User: How can an antibody grip a site that mixes acidic loops, nonpolar side chains and glycines offering little but backbone? The target is a protein annotated as Integron, from Erythrobacteraceae.

Target sequence: MLASVWALALMAGPTTEAVPGNVPMVGRDGPEADACGGIGRVSGLYSPTGEAFLSVREEHDEYARETDRLPQGTLVWLCDAVEEWQGIVYASGEFQELGDCRVSSPVAVPEPYSGPCKSGWVLARNLQLVGG

Starting antibody Fv: VH: EVQLQESGPSLVKPSQTLSLTCSVTGDSVTSRYVSWIRKFPGNKLEYMGYITSNWLINYHPSLKSRISITRDTSKNQYYLQLNSVTTEDTATYYCARAHGLYWGQGTSVTVSS VL: DIVLTQSPATLSVTPGDSVSLSCRASQSVVNFLHWYQQKSHESPRLLIKYATTLLSGIPSRFSGSGSGTDFTLSINSVETEDFGMYFCQQRLHMPMTFGGGTKLEIK

Model: It has to cover nonpolar surface while replacing the water that polar groups lose on burial. All structures and outcomes here are computed rather than measured, so they may be mistaken. Numbering is sequential along each chain; antibody residues are marked heavy or light, and the rest are the target's.

User: What does light Phe32His + Tyr50Val do?

Model: Light Phe32 rests on Ile39, Leu75 and Leu98, and light Tyr50 on Ile39 and Trp77. The pair is predicted to be deleterious, and no reliable pose emerges. Reduced nonpolar coverage may be responsible, but neither substitution can be singled out.

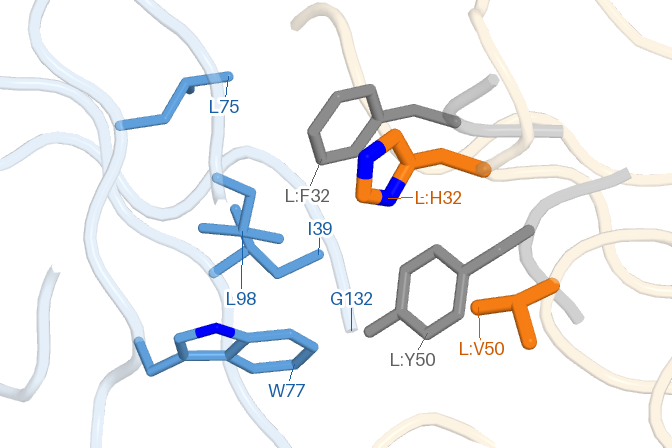
Light Phe32His + Tyr50Val near Ile39, Leu75, Trp77 and Leu98, with old side chains gray, new ones orange and target residues blue. Only one of the repeated predictions is pictured each time, with dashes for its possible hydrogen bonds; the text goes by what most predictions agree on, which may be fewer bonds.

User: And heavy Leu56Trp?

Model: The leucine lies against Ala124. This mutant is less likely to bind, by the model. It cannot be placed with confidence, so crowding by the larger indole is only a guess.

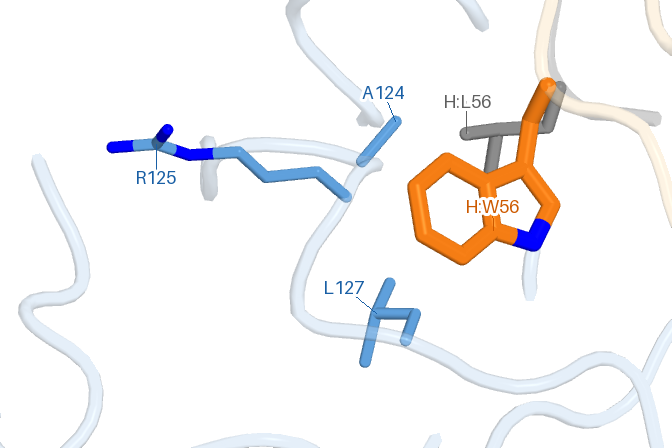
Heavy Leu56Trp beside Ala124, Arg125 and Leu127.

User: What about light Met94Ala?

Model: The methionine touches Gln128. Alanine is predicted to be beneficial, and this mutant becomes the working design. Light Ala94 sits against Val130, and their backbones hydrogen-bond. Heavy Leu56 and heavy Asn58 gain contacts with Leu129, though some light-chain contacts go. The short side chain probably lets the backbones approach.

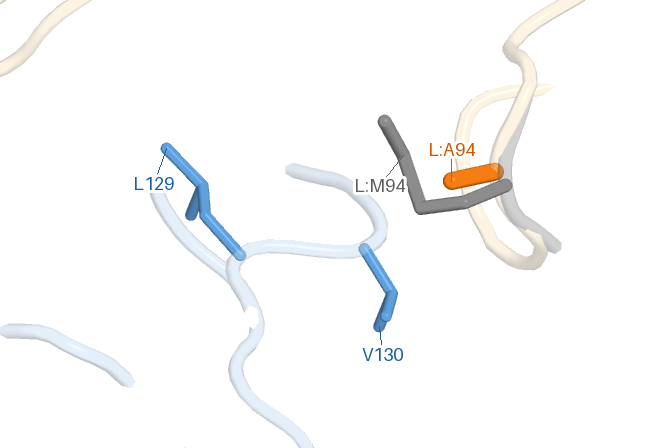
Light Met94Ala by Leu129 and Val130, with the old binder laid onto the new pose.

User: How does heavy Ser53Lys + light Phe32Ile + light Leu92Tyr fare?

Model: Heavy Ser53 grazes Ala81, light Phe32 now covers Ile39, Trp77 and Leu98, and light Leu92 brushes Ile39, Val130 and Gly131. The combination is predicted to be damaging. The lysine hydrogen-bonds to Ala81's backbone, and the tyrosine meets Leu75 and bonds through its backbone to Arg41. The isoleucine keeps only Ile39, however, and some heavy-chain contacts with Gln86 and Leu129 disappear, perhaps outweighing the gains.

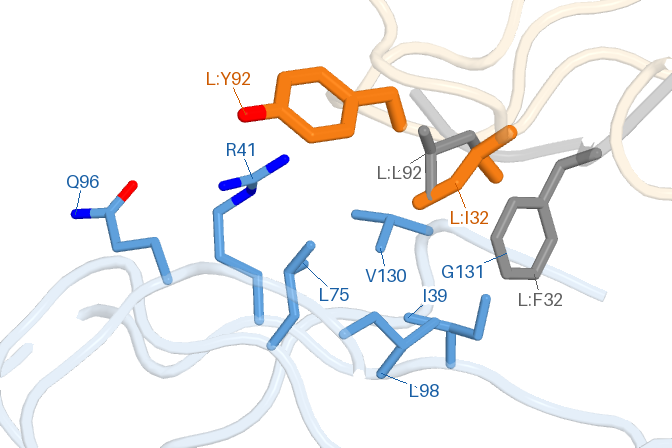
Light Phe32Ile + Leu92Tyr among Ile39, Arg41, Leu75 and Leu98.

User: What happens with light Lys49Tyr?

Model: This framework lysine forms a salt bridge with Asp34. Replacing it is predicted to be strongly deleterious. No dependable pose remains, plausibly because neutral tyrosine cannot balance the carboxylate's charge.

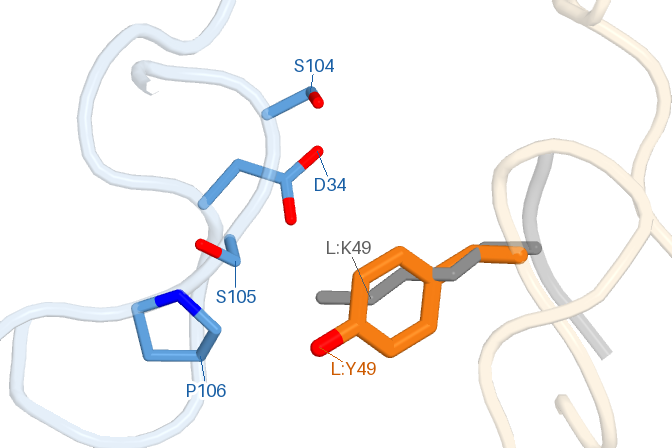
Light Lys49Tyr near Asp34, Ser104, Ser105 and Pro106.

User: And light Phe32Arg?

Model: The ring lies on Ile39, Trp77 and Leu98. By the model, the arginine mutant is less likely to bind. It keeps Trp77 and hydrogen-bonds to Ser104 but leaves both aliphatic residues, suggesting that nonpolar packing is worth more here than an added polar bond.

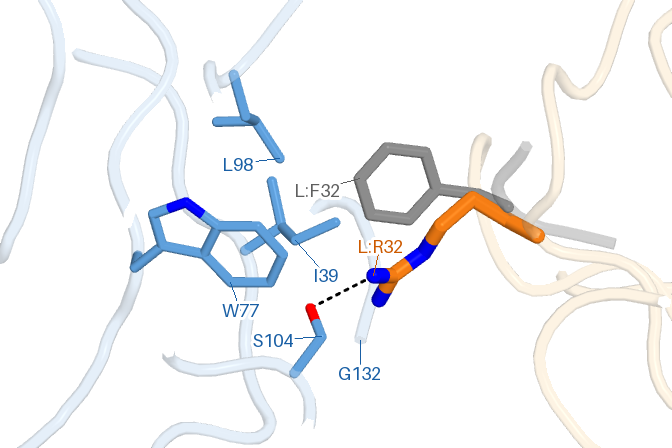
Light Phe32Arg with Ile39, Trp77, Leu98 and Ser104.

User: What of heavy Tyr50Ile + Leu101Trp?

Model: Heavy Tyr50 contacts Leu129, and heavy Leu101 contacts Glu32 and Ala33. Together the substitutions are predicted to be damaging. Isoleucine still reaches Leu129, but tryptophan leaves the acidic loop and only skims Gly132. Light-chain hydrogen bonds to Asp34 and Gly132 also vanish, so the altered shapes may shift the whole fit.

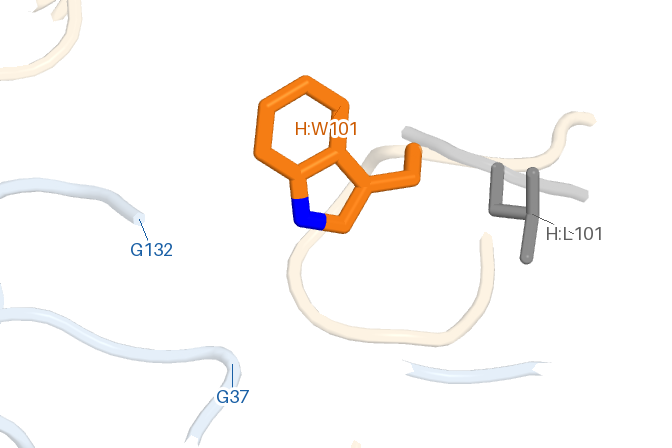
Heavy Leu101Trp near Gly37 and Gly132, with the old binder laid onto the new pose.

User: How about heavy His99Lys?

Model: The histidine lies against Gly37 and Gly132 and hydrogen-bonds to Gly38's backbone. The change is predicted to be neutral and is not kept. Lysine retains that packing, forms a salt bridge with Asp34 and bonds to Cys36's backbone. Losing the Gly38 bond and desolvating a charge may cancel those gains.

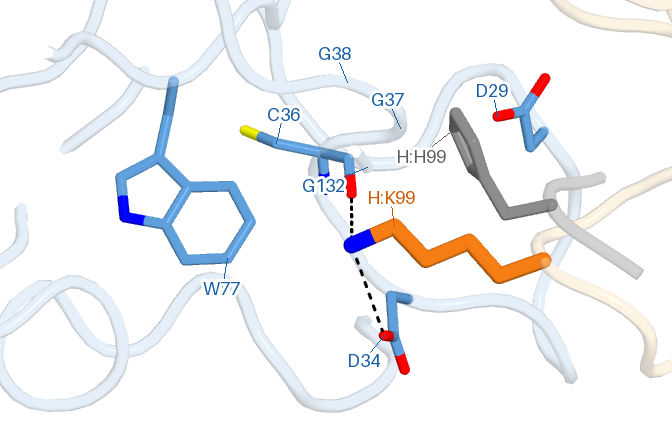
Heavy His99Lys among Asp34, Cys36, Gly37, Gly38 and Gly132.

User: What comes of heavy Leu56Ile + light Tyr50Ile?

Model: In the working design, heavy Leu56 touches Ala124, Leu127 and Leu129, while light Tyr50 hydrogen-bonds to Asp34 and leans on Trp77 and Ser104. The model makes this mutant much less likely to bind and gives no trustworthy pose. Isoleucine lacks tyrosine's hydroxyl and branches earlier than leucine, so either site could be responsible.

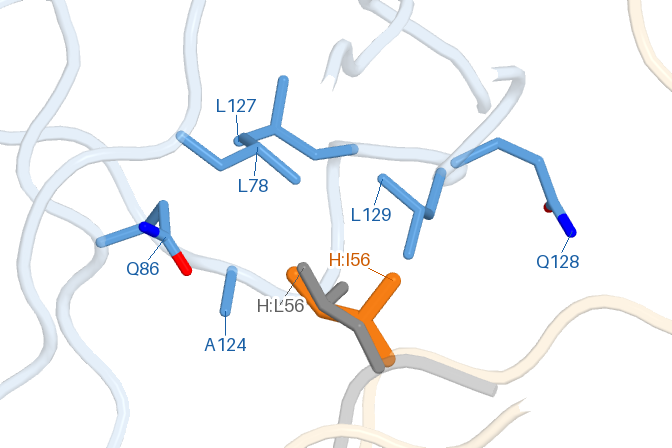
Heavy Leu56Ile near Leu78, Ala124, Leu127 and Leu129.

User: And heavy Ala98Leu?

Model: The alanine just reaches Ala33. Leucine is predicted to be deleterious and finds no lasting partner. Heavy Arg32 gains contacts with Cys79 and Asp80 while heavy Asn58 loses its bond to Leu129, so the effect may be indirect.

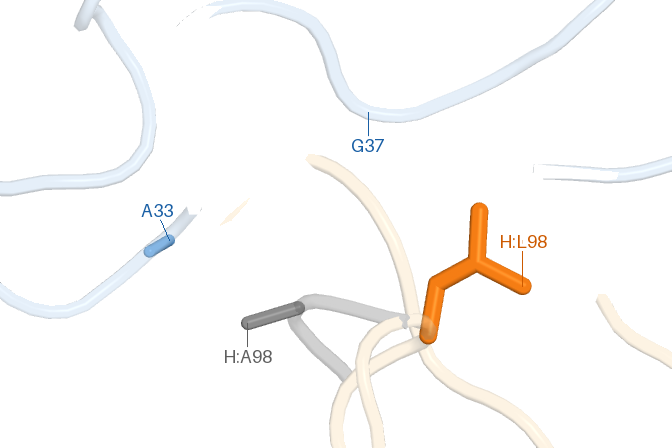
Heavy Ala98Leu beside Ala33 and Gly37.

User: What about heavy Tyr33Phe + light Phe32Tyr + light Leu92Asn?

Model: Heavy Tyr33 now has no consistent contact, light Phe32 covers Ile39, Trp77 and Leu98, and light Leu92 skims Ile39, Val130 and Gly131. This set is predicted to be severely damaging. Without a credible pose the cause is unclear, though added polarity near Ile39 could contribute.

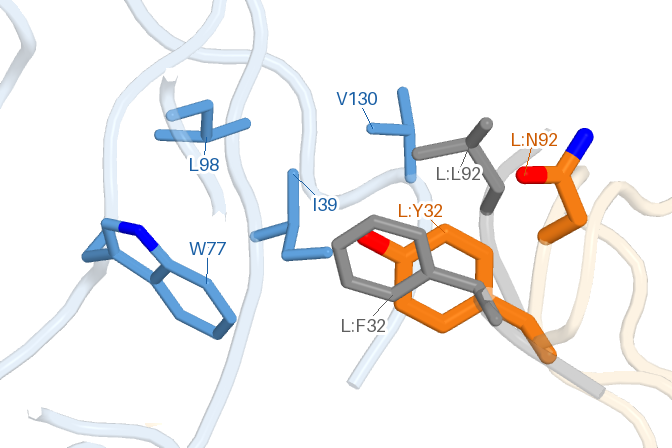
Light Phe32Tyr + Leu92Asn with Ile39, Trp77, Leu98 and Val130.

User: How does heavy Ser53Asn + Ala98Ser + His99Asn compare?

Model: Heavy Ser53 grazes Ala81, heavy Ala98 grazes Ala33, and heavy His99 engages Gly37, Gly38 and Gly132. The trio is predicted to be tolerated, with no clear gain, and is not kept. The first two positions stay peripheral, while heavy Asn99 bonds to Gly37's backbone and touches Gly132, apparently standing in for histidine.

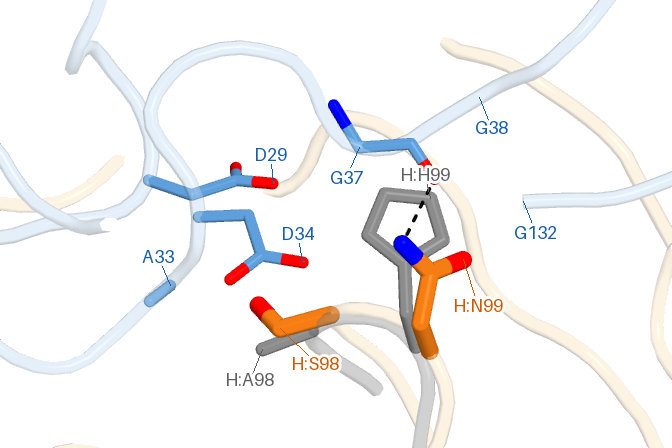
Heavy Ala98Ser + His99Asn near Ala33, Gly37, Gly38 and Gly132.

User: And light Arg91Asn?

Model: The arginine hydrogen-bonds to Gly132 through both backbone and side chain. Asparagine is predicted to be neutral, so the working design stands. Its contacts are faint, and light Ala94 loses its bond to Val130. A new salt bridge from heavy Arg97 to Asp29 may compensate.

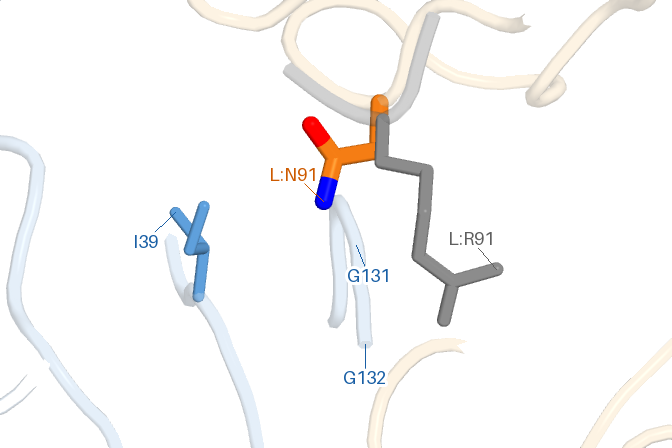
Light Arg91Asn beside Ile39, Gly131 and Gly132.

User: What does heavy Tyr33Ile + heavy Leu101Phe + light Tyr50Ile do?

Model: Heavy Tyr33 lacks a stable partner, heavy Leu101 rests on Glu32 and Ala33, and light Tyr50 meets Asp34, Trp77 and Ser104. The mutant is far less likely to bind, by the model, and its placement is uncertain. Every mutant replacing light Tyr50 so far fares poorly, which implicates that tyrosine without isolating it.

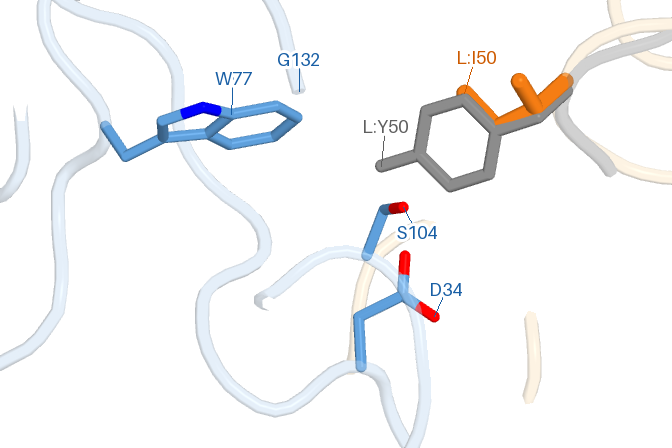
Light Tyr50Ile near Asp34, Trp77 and Ser104, with the mutant laid onto the earlier design's pose.

User: What about heavy Thr52Leu + Trp55Tyr?

Model: Heavy Thr52 touches Leu129, and heavy Trp55 makes no persistent contact. The pair is predicted to be highly advantageous and joins the working design. Leucine spans Leu78 and Leu129, while tyrosine lies along Glu83, Glu84 and Ala124. Broader packing probably outweighs losses such as heavy Asn54's bond to Gln86, though each substitution's share is unknown.

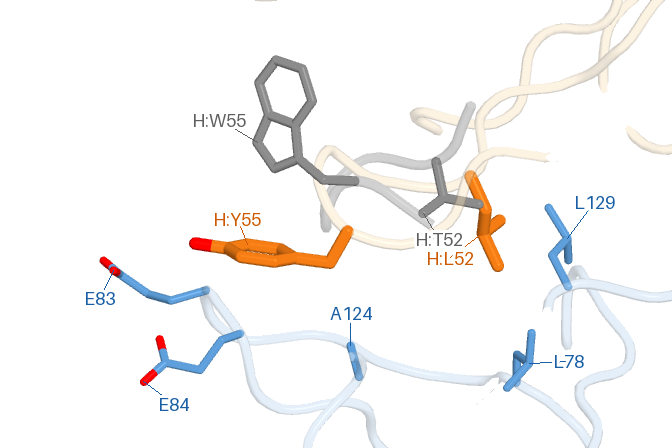
Heavy Thr52Leu + Trp55Tyr with Leu78, Glu83, Glu84, Ala124 and Leu129.

User: And heavy Tyr33Gln + Ser53Thr + His99Lys?

Model: Heavy Tyr33 now brushes Gly37 and Gly132, heavy Ser53 has no regular partner, and heavy His99 bonds to both those glycines' backbones. The combination is predicted to be beneficial and is carried forward. Glutamine hydrogen-bonds to Asp29, threonine grazes Ala81 and Gln86, and lysine again pairs with Asp34 and Cys36's backbone. Since that lysine alone is neutral in the earlier working design, the gain may depend on its companions or the changed background.

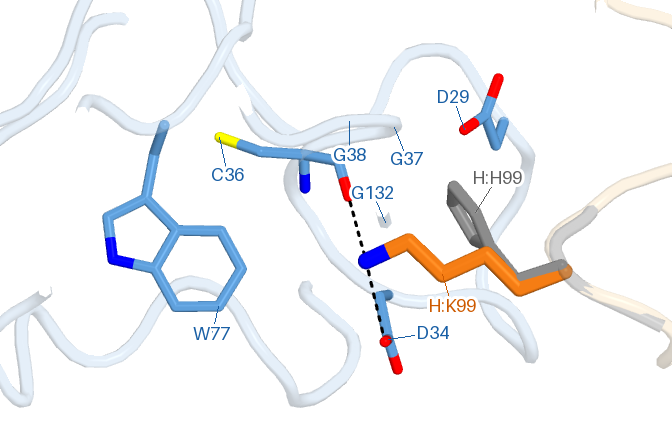
Heavy His99Lys among Asp29, Asp34, Cys36, Gly37 and Gly132.

User: Which design comes out best overall?

Model: The one combining light Met94Ala with heavy Tyr33Gln + Thr52Leu + Ser53Thr + Trp55Tyr + His99Lys. By the model, it is far more likely to bind than the starting antibody, and its interface is confidently predicted.

Final sequence: VH: EVQLQESGPSLVKPSQTLSLTCSVTGDSVTSRQVSWIRKFPGNKLEYMGYILTNYLINYHPSLKSRISITRDTSKNQYYLQLNSVTTEDTATYYCARAKGLYWGQGTSVTVSS VL: DIVLTQSPATLSVTPGDSVSLSCRASQSVVNFLHWYQQKSHESPRLLIKYATTLLSGIPSRFSGSGSGTDFTLSINSVETEDFGMYFCQQRLHAPMTFGGGTKLEIK

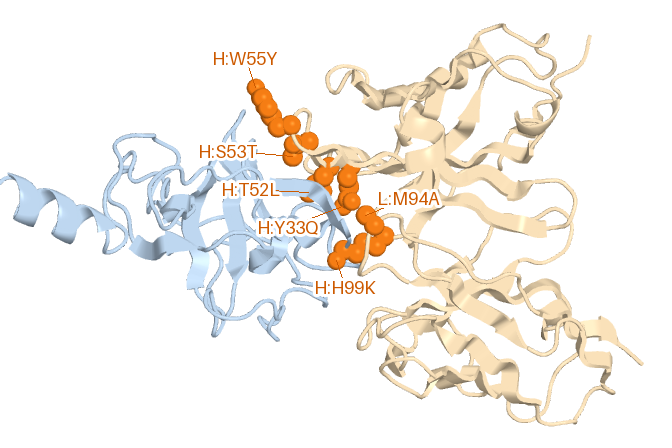
The final complex, with the target pale blue, the antibody pale orange and side chains that differ from the start as orange spheres.

User: What does this target want from a binder?

Model: For the acidic loop, the predictions favor positive charge and hydrogen-bond donors. The clearest case is light Lys49 at Asp34, joined by light Tyr50 and heavy Lys99, although histidine or asparagine is also tolerated at heavy 99. Heavy Ser31 and heavy Gln33 supply bonds to Asp29.

For the nonpolar patches, they favor light Phe32 over Ile39 and Trp77, and heavy Tyr50, heavy Leu52 and heavy Leu56 around Leu78, Leu127 and Leu129, with heavy Tyr55 alongside. At light 94, they favor a small residue that allows backbone pairing with Val130.

They disfavor tyrosine in place of light Lys49, extra bulk at heavy 56 or 98, and arginine at light 32. Replacing light Tyr50 or putting an aromatic at heavy 101 also looks risky, though that evidence comes only from combined substitutions.